# Variants of an antibody Fv against 4a-hydroxytetrahydrobiopterin dehydratase

The target is a bacterial 4a-hydroxytetrahydrobiopterin dehydratase.

Target sequence: MDKLTEEQINESMSSLPGWKHESGSIKKVFKTSSYPASMGFVTAIGGYCQKRNHHPDYILMKFKEVEVSFSTHSAGGITENDIEIARDLEKIPI

Starting Fv, numbered sequentially along each chain: VH: QVQLVQSGAEVKKPGASVKVSCKASGYTFANYALHWVRQAPGQGLEWMGYIHPKRRRTKYNEKFKGKATMTSDTSASTAYMELSSLRSDDTAVYYCARIANLPNSEEYWGQGTTVTVSS VL: DIVMTQSPSTLSASVGDRVTITCKASQSVGDFLAWYQQKPGKAPKLLISDATNLQSGVPSRFSGSGSGTEFTLTISSLQPDDFATYFCQQYYVYPLTFGQGTKLEIK

Predicted structure:
């Protein structure tokens, strides 16, 4: 999977709400209503990542927040895989 | 220079449908999501949804599912929004826009299309 | 849906005045907050993105501040061209939502 150019990242993110492009990754902080909701959300993220065989740089779970970061290390940046998993996560109800 | 030029004003009777167009120039139409926003007379702005032509993806505000249908014709660099089963409370100005979601991204709006629904 | 509530709904002011408009989100939107200016019969014009980022061509008398749930648009010295309606808008989650607007009128 080829590394996206800055322009391609901008194009893809024109329809992704609340995501930032920082330090070679795309990131979002998801707010949740409770600690169990955060745990449930992390579990759902795991399911989507496993289905795509594409996993985050990290998932950081706090009490009512879950931060995710995606990049493709083998490409040295952001690829279509990172964009598509971000779109999947937007489908998860919280 | 980026431009979004919308079709002209429409007057319709209740129960009819209308299709508003938004022709893009000055950028690669298929590469960016195009959003639709409405503004009823004397009211605020409501986001209706977007279409991303290249990704063949639409997202609708739940309020407008079943009312609005968004399509595009990449060869004509034109997005369309069709409103069905028109009611008087569908009277509004409808805008298309390329909304900036990132720093340093530019934002562009069409001039708006007034749709009036009256008996 | 995140409800965006602006205050005041209407503001009367004179040329040269400093004015502030407040926007409150029903839940945190981080920095994903924009301010728009709209004149009658015209499309909205983006003034500020990311809560504080002034857009190219927008006069420096406009500034934004805040994060999370409370945001402020400030105009340091009103000019005749500034009499318009102002909207905040969050883009943290779909559906994108706008404040109800603040009409800035000449006193």

All structures and binding effects are computed rather than measured, and may be in error.

## Step 1: VH R55Y

VH R55, in CDR-H2, hydrogen-bonds to and rests against target S12, forms salt bridges with target E80 and E84, and lies near the like-charged target R87. After R55Y, predicted binding is about unchanged, and the starting design remains the running best.

The tyrosine keeps the S12 contacts, hydrogen-bonds to E80 and lies against R87. These contacts and the relief of charge repulsion may offset the lost salt bridges.

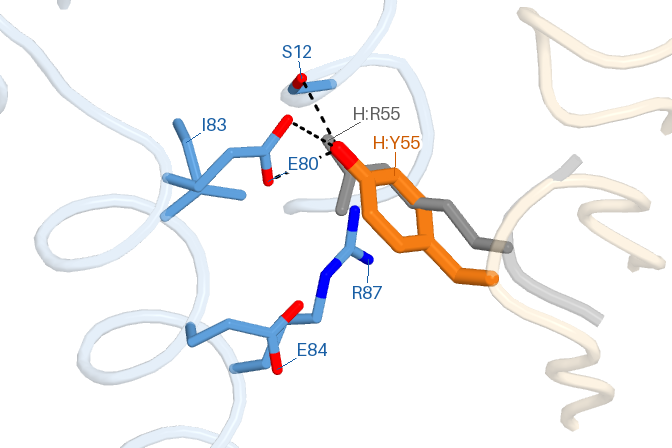
VH R55Y, with the old side chain in gray, the new one in orange, and target S12, E80, I83, E84 and R87 in blue. Throughout, dashed lines are the polar contacts of just the one model drawn; the discussion ignores those that don't recur across predictions.

## Step 2: VH N31Y and VH R55T

VH N31, in CDR-H1, touches and hydrogen-bonds to E11 on a target helix, while VH R55 pairs with target E80 and E84. The N31Y/R55T mutant looks like a large setback for predicted binding and is dropped.

Neither new side chain can be placed reliably. Threonine gives up the arginine's reach and charge, but this step cannot apportion the loss between the changes.

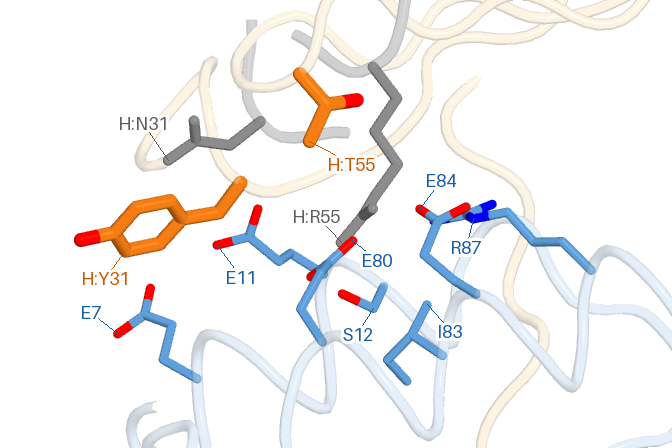
VH N31Y and R55T, with target residues including E11, S12, E80 and E84.

## Step 3: VH Y50K

VH Y50, in CDR-H2, sits against S15 in a target loop. Y50K ranks as a heavy loss for predicted binding, so the tyrosine stays.

The lysine's position is uncertain. A flexible, charged chain is probably a poor substitute for a flat ring here, particularly if it must shed water without gaining an acidic partner.

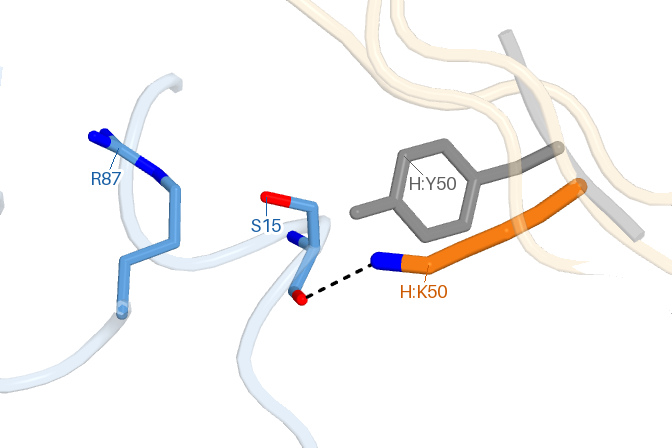
VH Y50K, with target S15 and R87.

## Step 4: VH N31Y

VH N31, the hydrogen-bond partner of target E11, now changes alone. The computed consequence of N31Y is that binding worsens sharply, and the change is discarded.

The model does not settle on a placement for the tyrosine, whose rigid ring may fit poorly beside the helix. N31Y is enough to account for a loss like that in step 2, leaving the effect of R55T unknown.

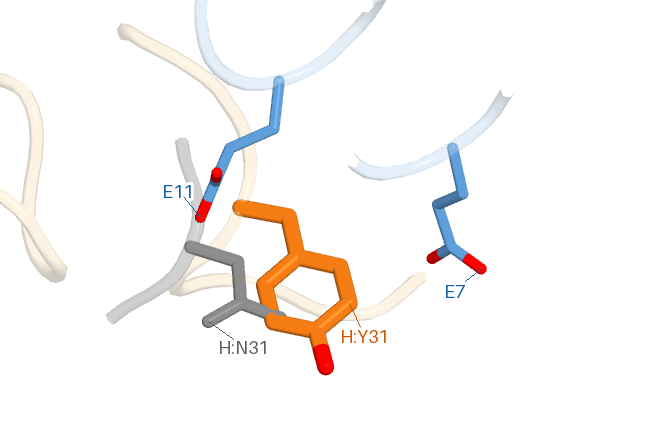
VH N31Y, with target E7 and E11.

## Step 5: VL S28L and VL Y92G

VL S28, in CDR-L1, touches target K31. VL Y92, in CDR-L3, lies along target strand residues K28, V29 and K31, hydrogen-bonding to the backbone of V29 and K31 and, through its own backbone, to K28. Incorporating S28L and Y92G is expected to reduce affinity, and neither is kept.

The new contacts are unresolved. Removing the ring from the strand is a plausible cause, although neither change is tested alone.

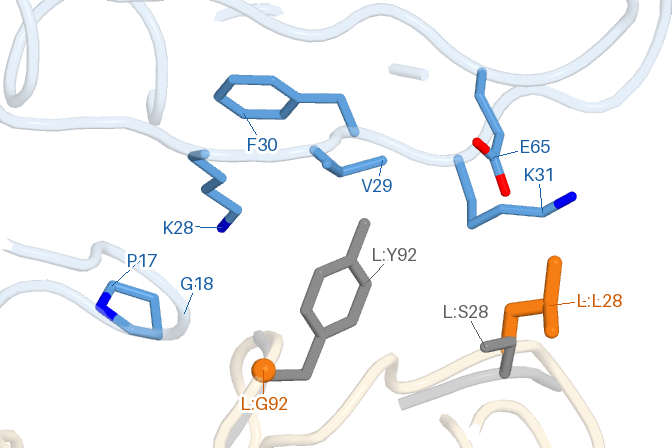
VL S28L and Y92G, with target residues including K28, V29, F30 and K31.

## Step 6: VH N31R

Arginine replaces the neutral VH N31 that hydrogen-bonds to target E11. The predicted binding outlook for N31R is roughly neutral, so the starting design is still the running best.

The arginine stays against E11 and forms a salt bridge with it. Its flexibility may let it fit where tyrosine does not, while the charge pair seems worth little more than the hydrogen bond it replaces.

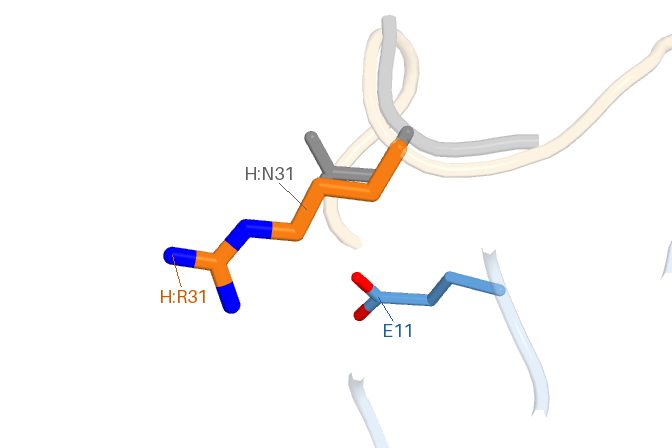
VH N31R, with target E11.

## Step 7: VH N101L

VH N101, in CDR-H3, hydrogen-bonds to the backbone of target M13 and S14 and rests on S14. After N101L, predicted binding is greatly improved, and this variant becomes the running best.

The leucine gives up those bonds but spreads across target S14, S15 and L16. Elsewhere, VH H35 gains a hydrogen bond to the S14 backbone, VH R57 is no longer close to target K91, and VL Y92 loses its packing against target V29. The gain probably reflects broader nonpolar coverage of the loop and a slight reseating of the interface.

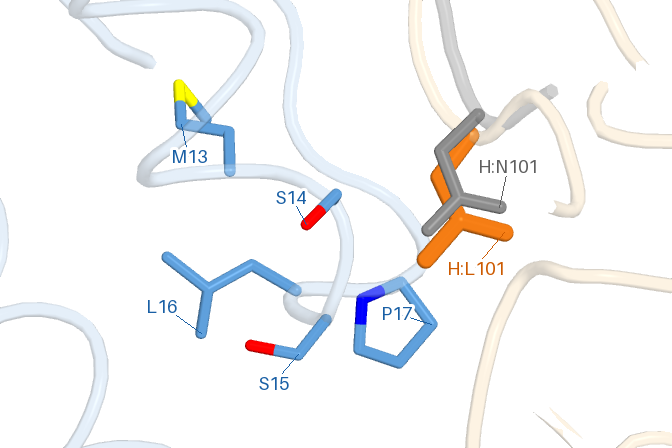
VH N101L, with target M13, S14, S15, L16 and P17.

## Step 8: VL F32Y

VL F32, in CDR-L1, lies across target G18, W19 and K20. The F32Y mutant looks far weaker than the running best in the predictions and is set aside.

No dependable geometry emerges for the tyrosine. Since it adds only a hydroxyl, the ring tip may occupy a space with no room or partner for a polar group.

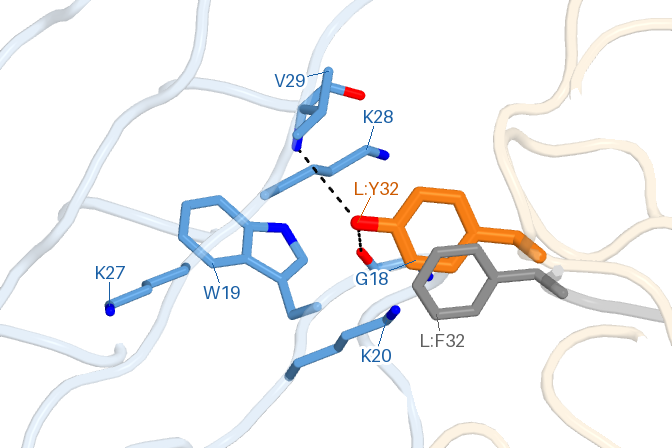
VL F32Y, with target residues including G18, W19 and K20.

## Step 9: VH I99V

VH I99, in CDR-H3, only grazes target S14. I99V counts as a loss for predicted binding, and isoleucine is retained.

The valine makes no persistent contact with the target. So marginal a difference hardly explains the result; the missing methyl group may instead help support the shape of CDR-H3.

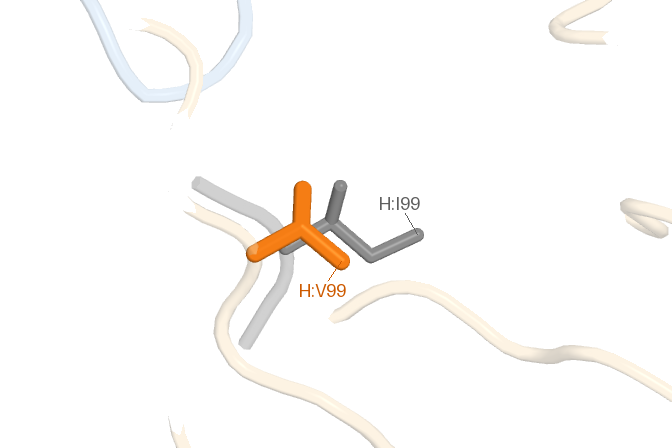
VH I99V, with no target residue close enough to be drawn.

## Step 10: VL Y94I

VL Y94, in CDR-L3, hydrogen-bonds to the backbone of target S15 and covers target S15 and P17. The modelled effect of Y94I is that binding worsens, so the running best stands.

The isoleucine touches only P17. New hydrogen bonds join VH Y32 to target E7 and VH Y50 to the S15 backbone, and VH L101 reaches P17. These apparently do not replace the tyrosine's hold on S15.

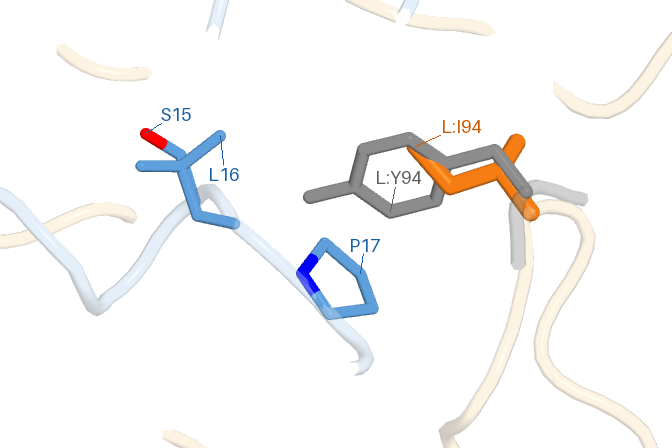
VL Y94I, with target S15, L16 and P17.

## Step 11: VH N31D

VH N31, still hydrogen-bonded to target E11, becomes the similarly sized aspartate. Incorporating N31D is predicted to reduce affinity severely, and the change is rejected.

The aspartate remains against E11 but loses the hydrogen bond and brings negative charges together. With shape nearly conserved, repulsion is the likely cause.

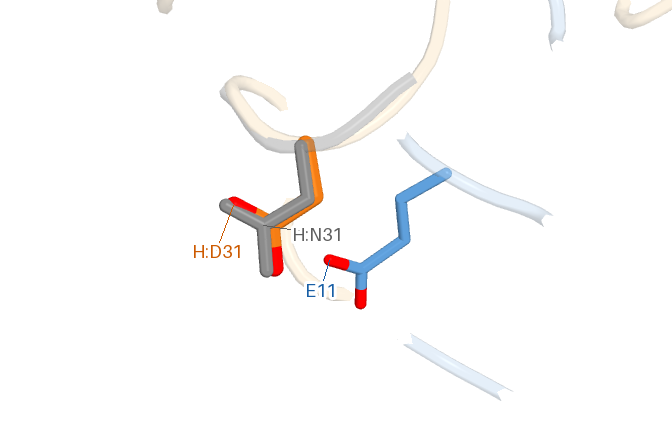
VH N31D, with target E11.

## Step 12: VH N31K and VH R55Y

In the running best, VH N31 hydrogen-bonds to target E11. VH R55 hydrogen-bonds to target S12, pairs with target E80 and E84, and presses against the like-charged target R87. The predicted binding outlook for N31K with R55Y is positive, and both join N101L in the running best.

The lysine rests on E11 without a modelled salt bridge. The tyrosine hydrogen-bonds to S12 and E80 and lies against S12 and R87, while VH K54 gains a salt bridge to E80. A better charge balance at both sites may contribute. R55Y alone is neutral in step 1, but that design lacks N101L and N31K is never isolated, so neither change can take the credit.

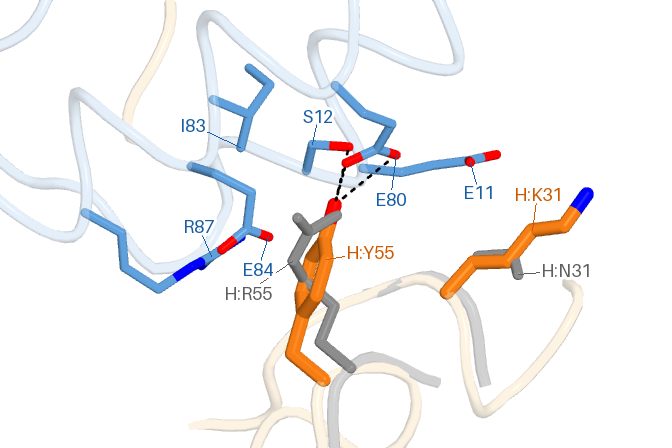
VH N31K and R55Y, with target residues including E11, S12, E80 and R87.

## Step 13: VH L102G

VH L102, in CDR-H3, nestles among target I9, N10, M13 and K20. After L102G, predicted binding is greatly reduced, and the leucine stays.

The glycine has no lasting contact with the target, and VH L101 loses touch with target L16. Salt bridges appear from VH K31 to target E11 and from VL D31 to K20, but they seem unable to compensate for the lost hydrophobic packing and a possibly looser loop.

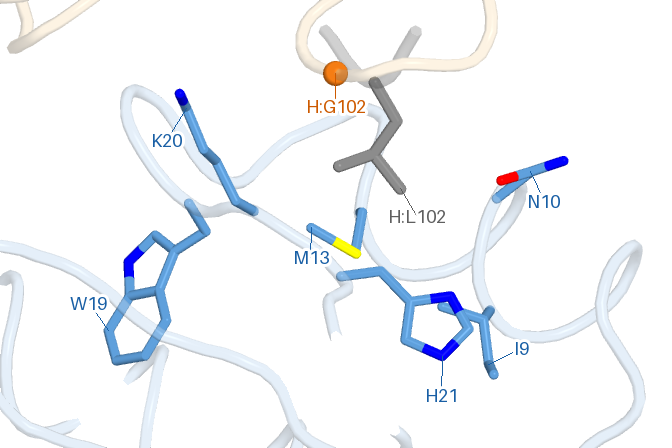
VH L102G, with target residues including I9, N10, M13 and K20.

## Step 14: VH S105N

VH S105, in CDR-H3, makes only glancing contact with target N10. The S105N mutant looks like a setback for computed binding and is not carried forward.

The asparagine rests more fully on N10, and VH K31 gains a salt bridge to target E11. These added contacts do not explain the decline, though the loop may simply accommodate a small residue better.

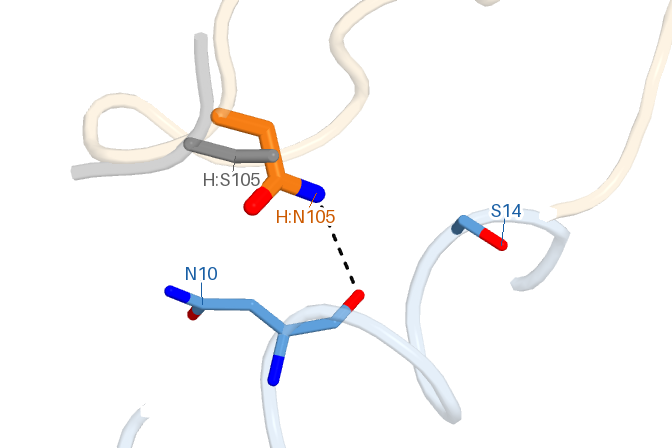
VH S105N, with target N10 and S14.

## Step 15: VH I99T

Threonine replaces VH I99, which just brushes target S14. I99T ranks as a large loss for predicted binding, leaving the running best unchanged.

The threonine brushes S14 too, and VH K31 again pairs with target E11, so the interface contacts offer no explanation. Valine and threonine are both smaller than isoleucine, and the polar one costs more, which suggests that this position needs hydrophobic bulk within the Fv.

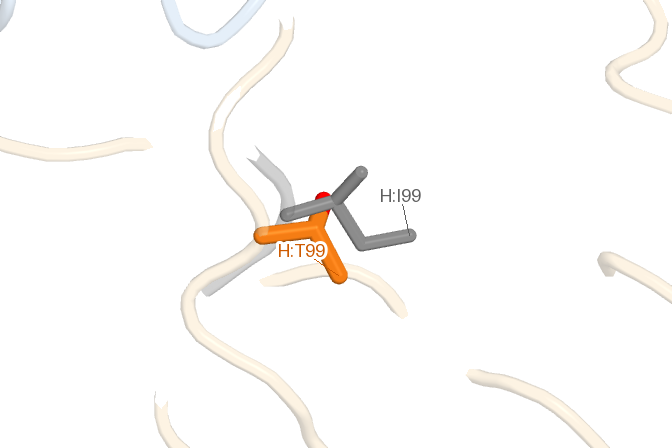
VH I99T, with no target residue near enough to appear.

## Step 16: VH R57E

VH R57, in CDR-H2, lies against target R87, another positively charged residue. The predicted consequence of R57E is that binding improves, and the change enters the running best.

The glutamate forms a salt bridge with R87, and VH N104 gains a hydrogen bond to target E6. Turning a contact between like charges into an attractive pair is the most likely source of the gain.

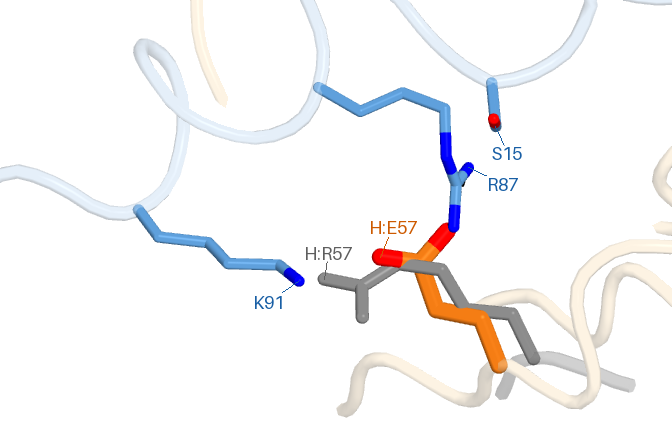
VH R57E, with target S15, R87 and K91.

## The design with VH N31K, R55Y, R57E and N101L

The best design overall carries these four VH changes and an unchanged VL. Its predicted binding is far better than that of the starting design, and its interface is modelled with confidence.

Final sequences: VH: QVQLVQSGAEVKKPGASVKVSCKASGYTFAKYALHWVRQAPGQGLEWMGYIHPKYRETKYNEKFKGKATMTSDTSASTAYMELSSLRSDDTAVYYCARIALLPNSEEYWGQGTTVTVSS VL: DIVMTQSPSTLSASVGDRVTITCKASQSVGDFLAWYQQKPGKAPKLLISDATNLQSGVPSRFSGSGSGTEFTLTISSLQPDDFATYFCQQYYVYPLTFGQGTKLEIK

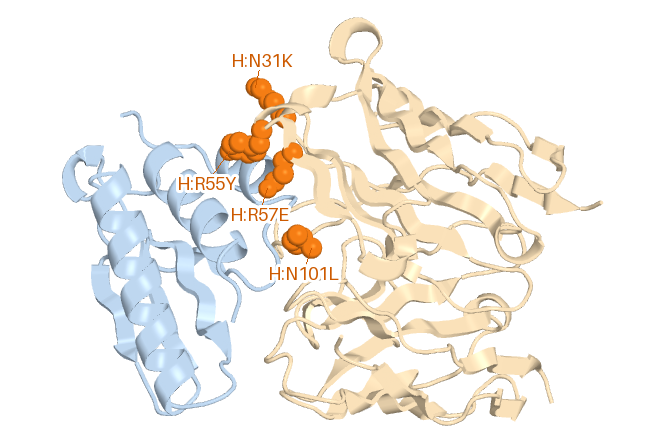
The whole final complex, with the target in pale blue, the Fv in pale orange, and side chains that differ from the start as orange spheres.

## What the predictions favor

The predictions favor nonpolar and aromatic coverage of the target from I9 to K20, where a helix runs through a loop into a strand. VH L101 and L102 supply aliphatic packing, while VH Y50, VL F32 and VL Y94 supply rings. VL Y92 extends the interface to target K28, V29 and K31, although the evidence for keeping it comes from a paired change. Despite limited target contact, isoleucine is preferred at VH 99 and serine at VH 105.

Around this core, the preferred side chains suit the local charge. VH 31, facing target E11, accepts asparagine or arginine, and lysine in combination with VH Y55. That tyrosine spans target S12, E80 and R87, while glutamate at VH 57 complements R87.

The changes to avoid are an acid or an aromatic ring at VH 31, lysine at VH 50, an added hydroxyl at VL 32, loss of the tyrosine at VL 94, and smaller side chains at VH 99 or 102. In these models, extra salt bridges or hydrogen bonds elsewhere do not make up for lost packing in the core.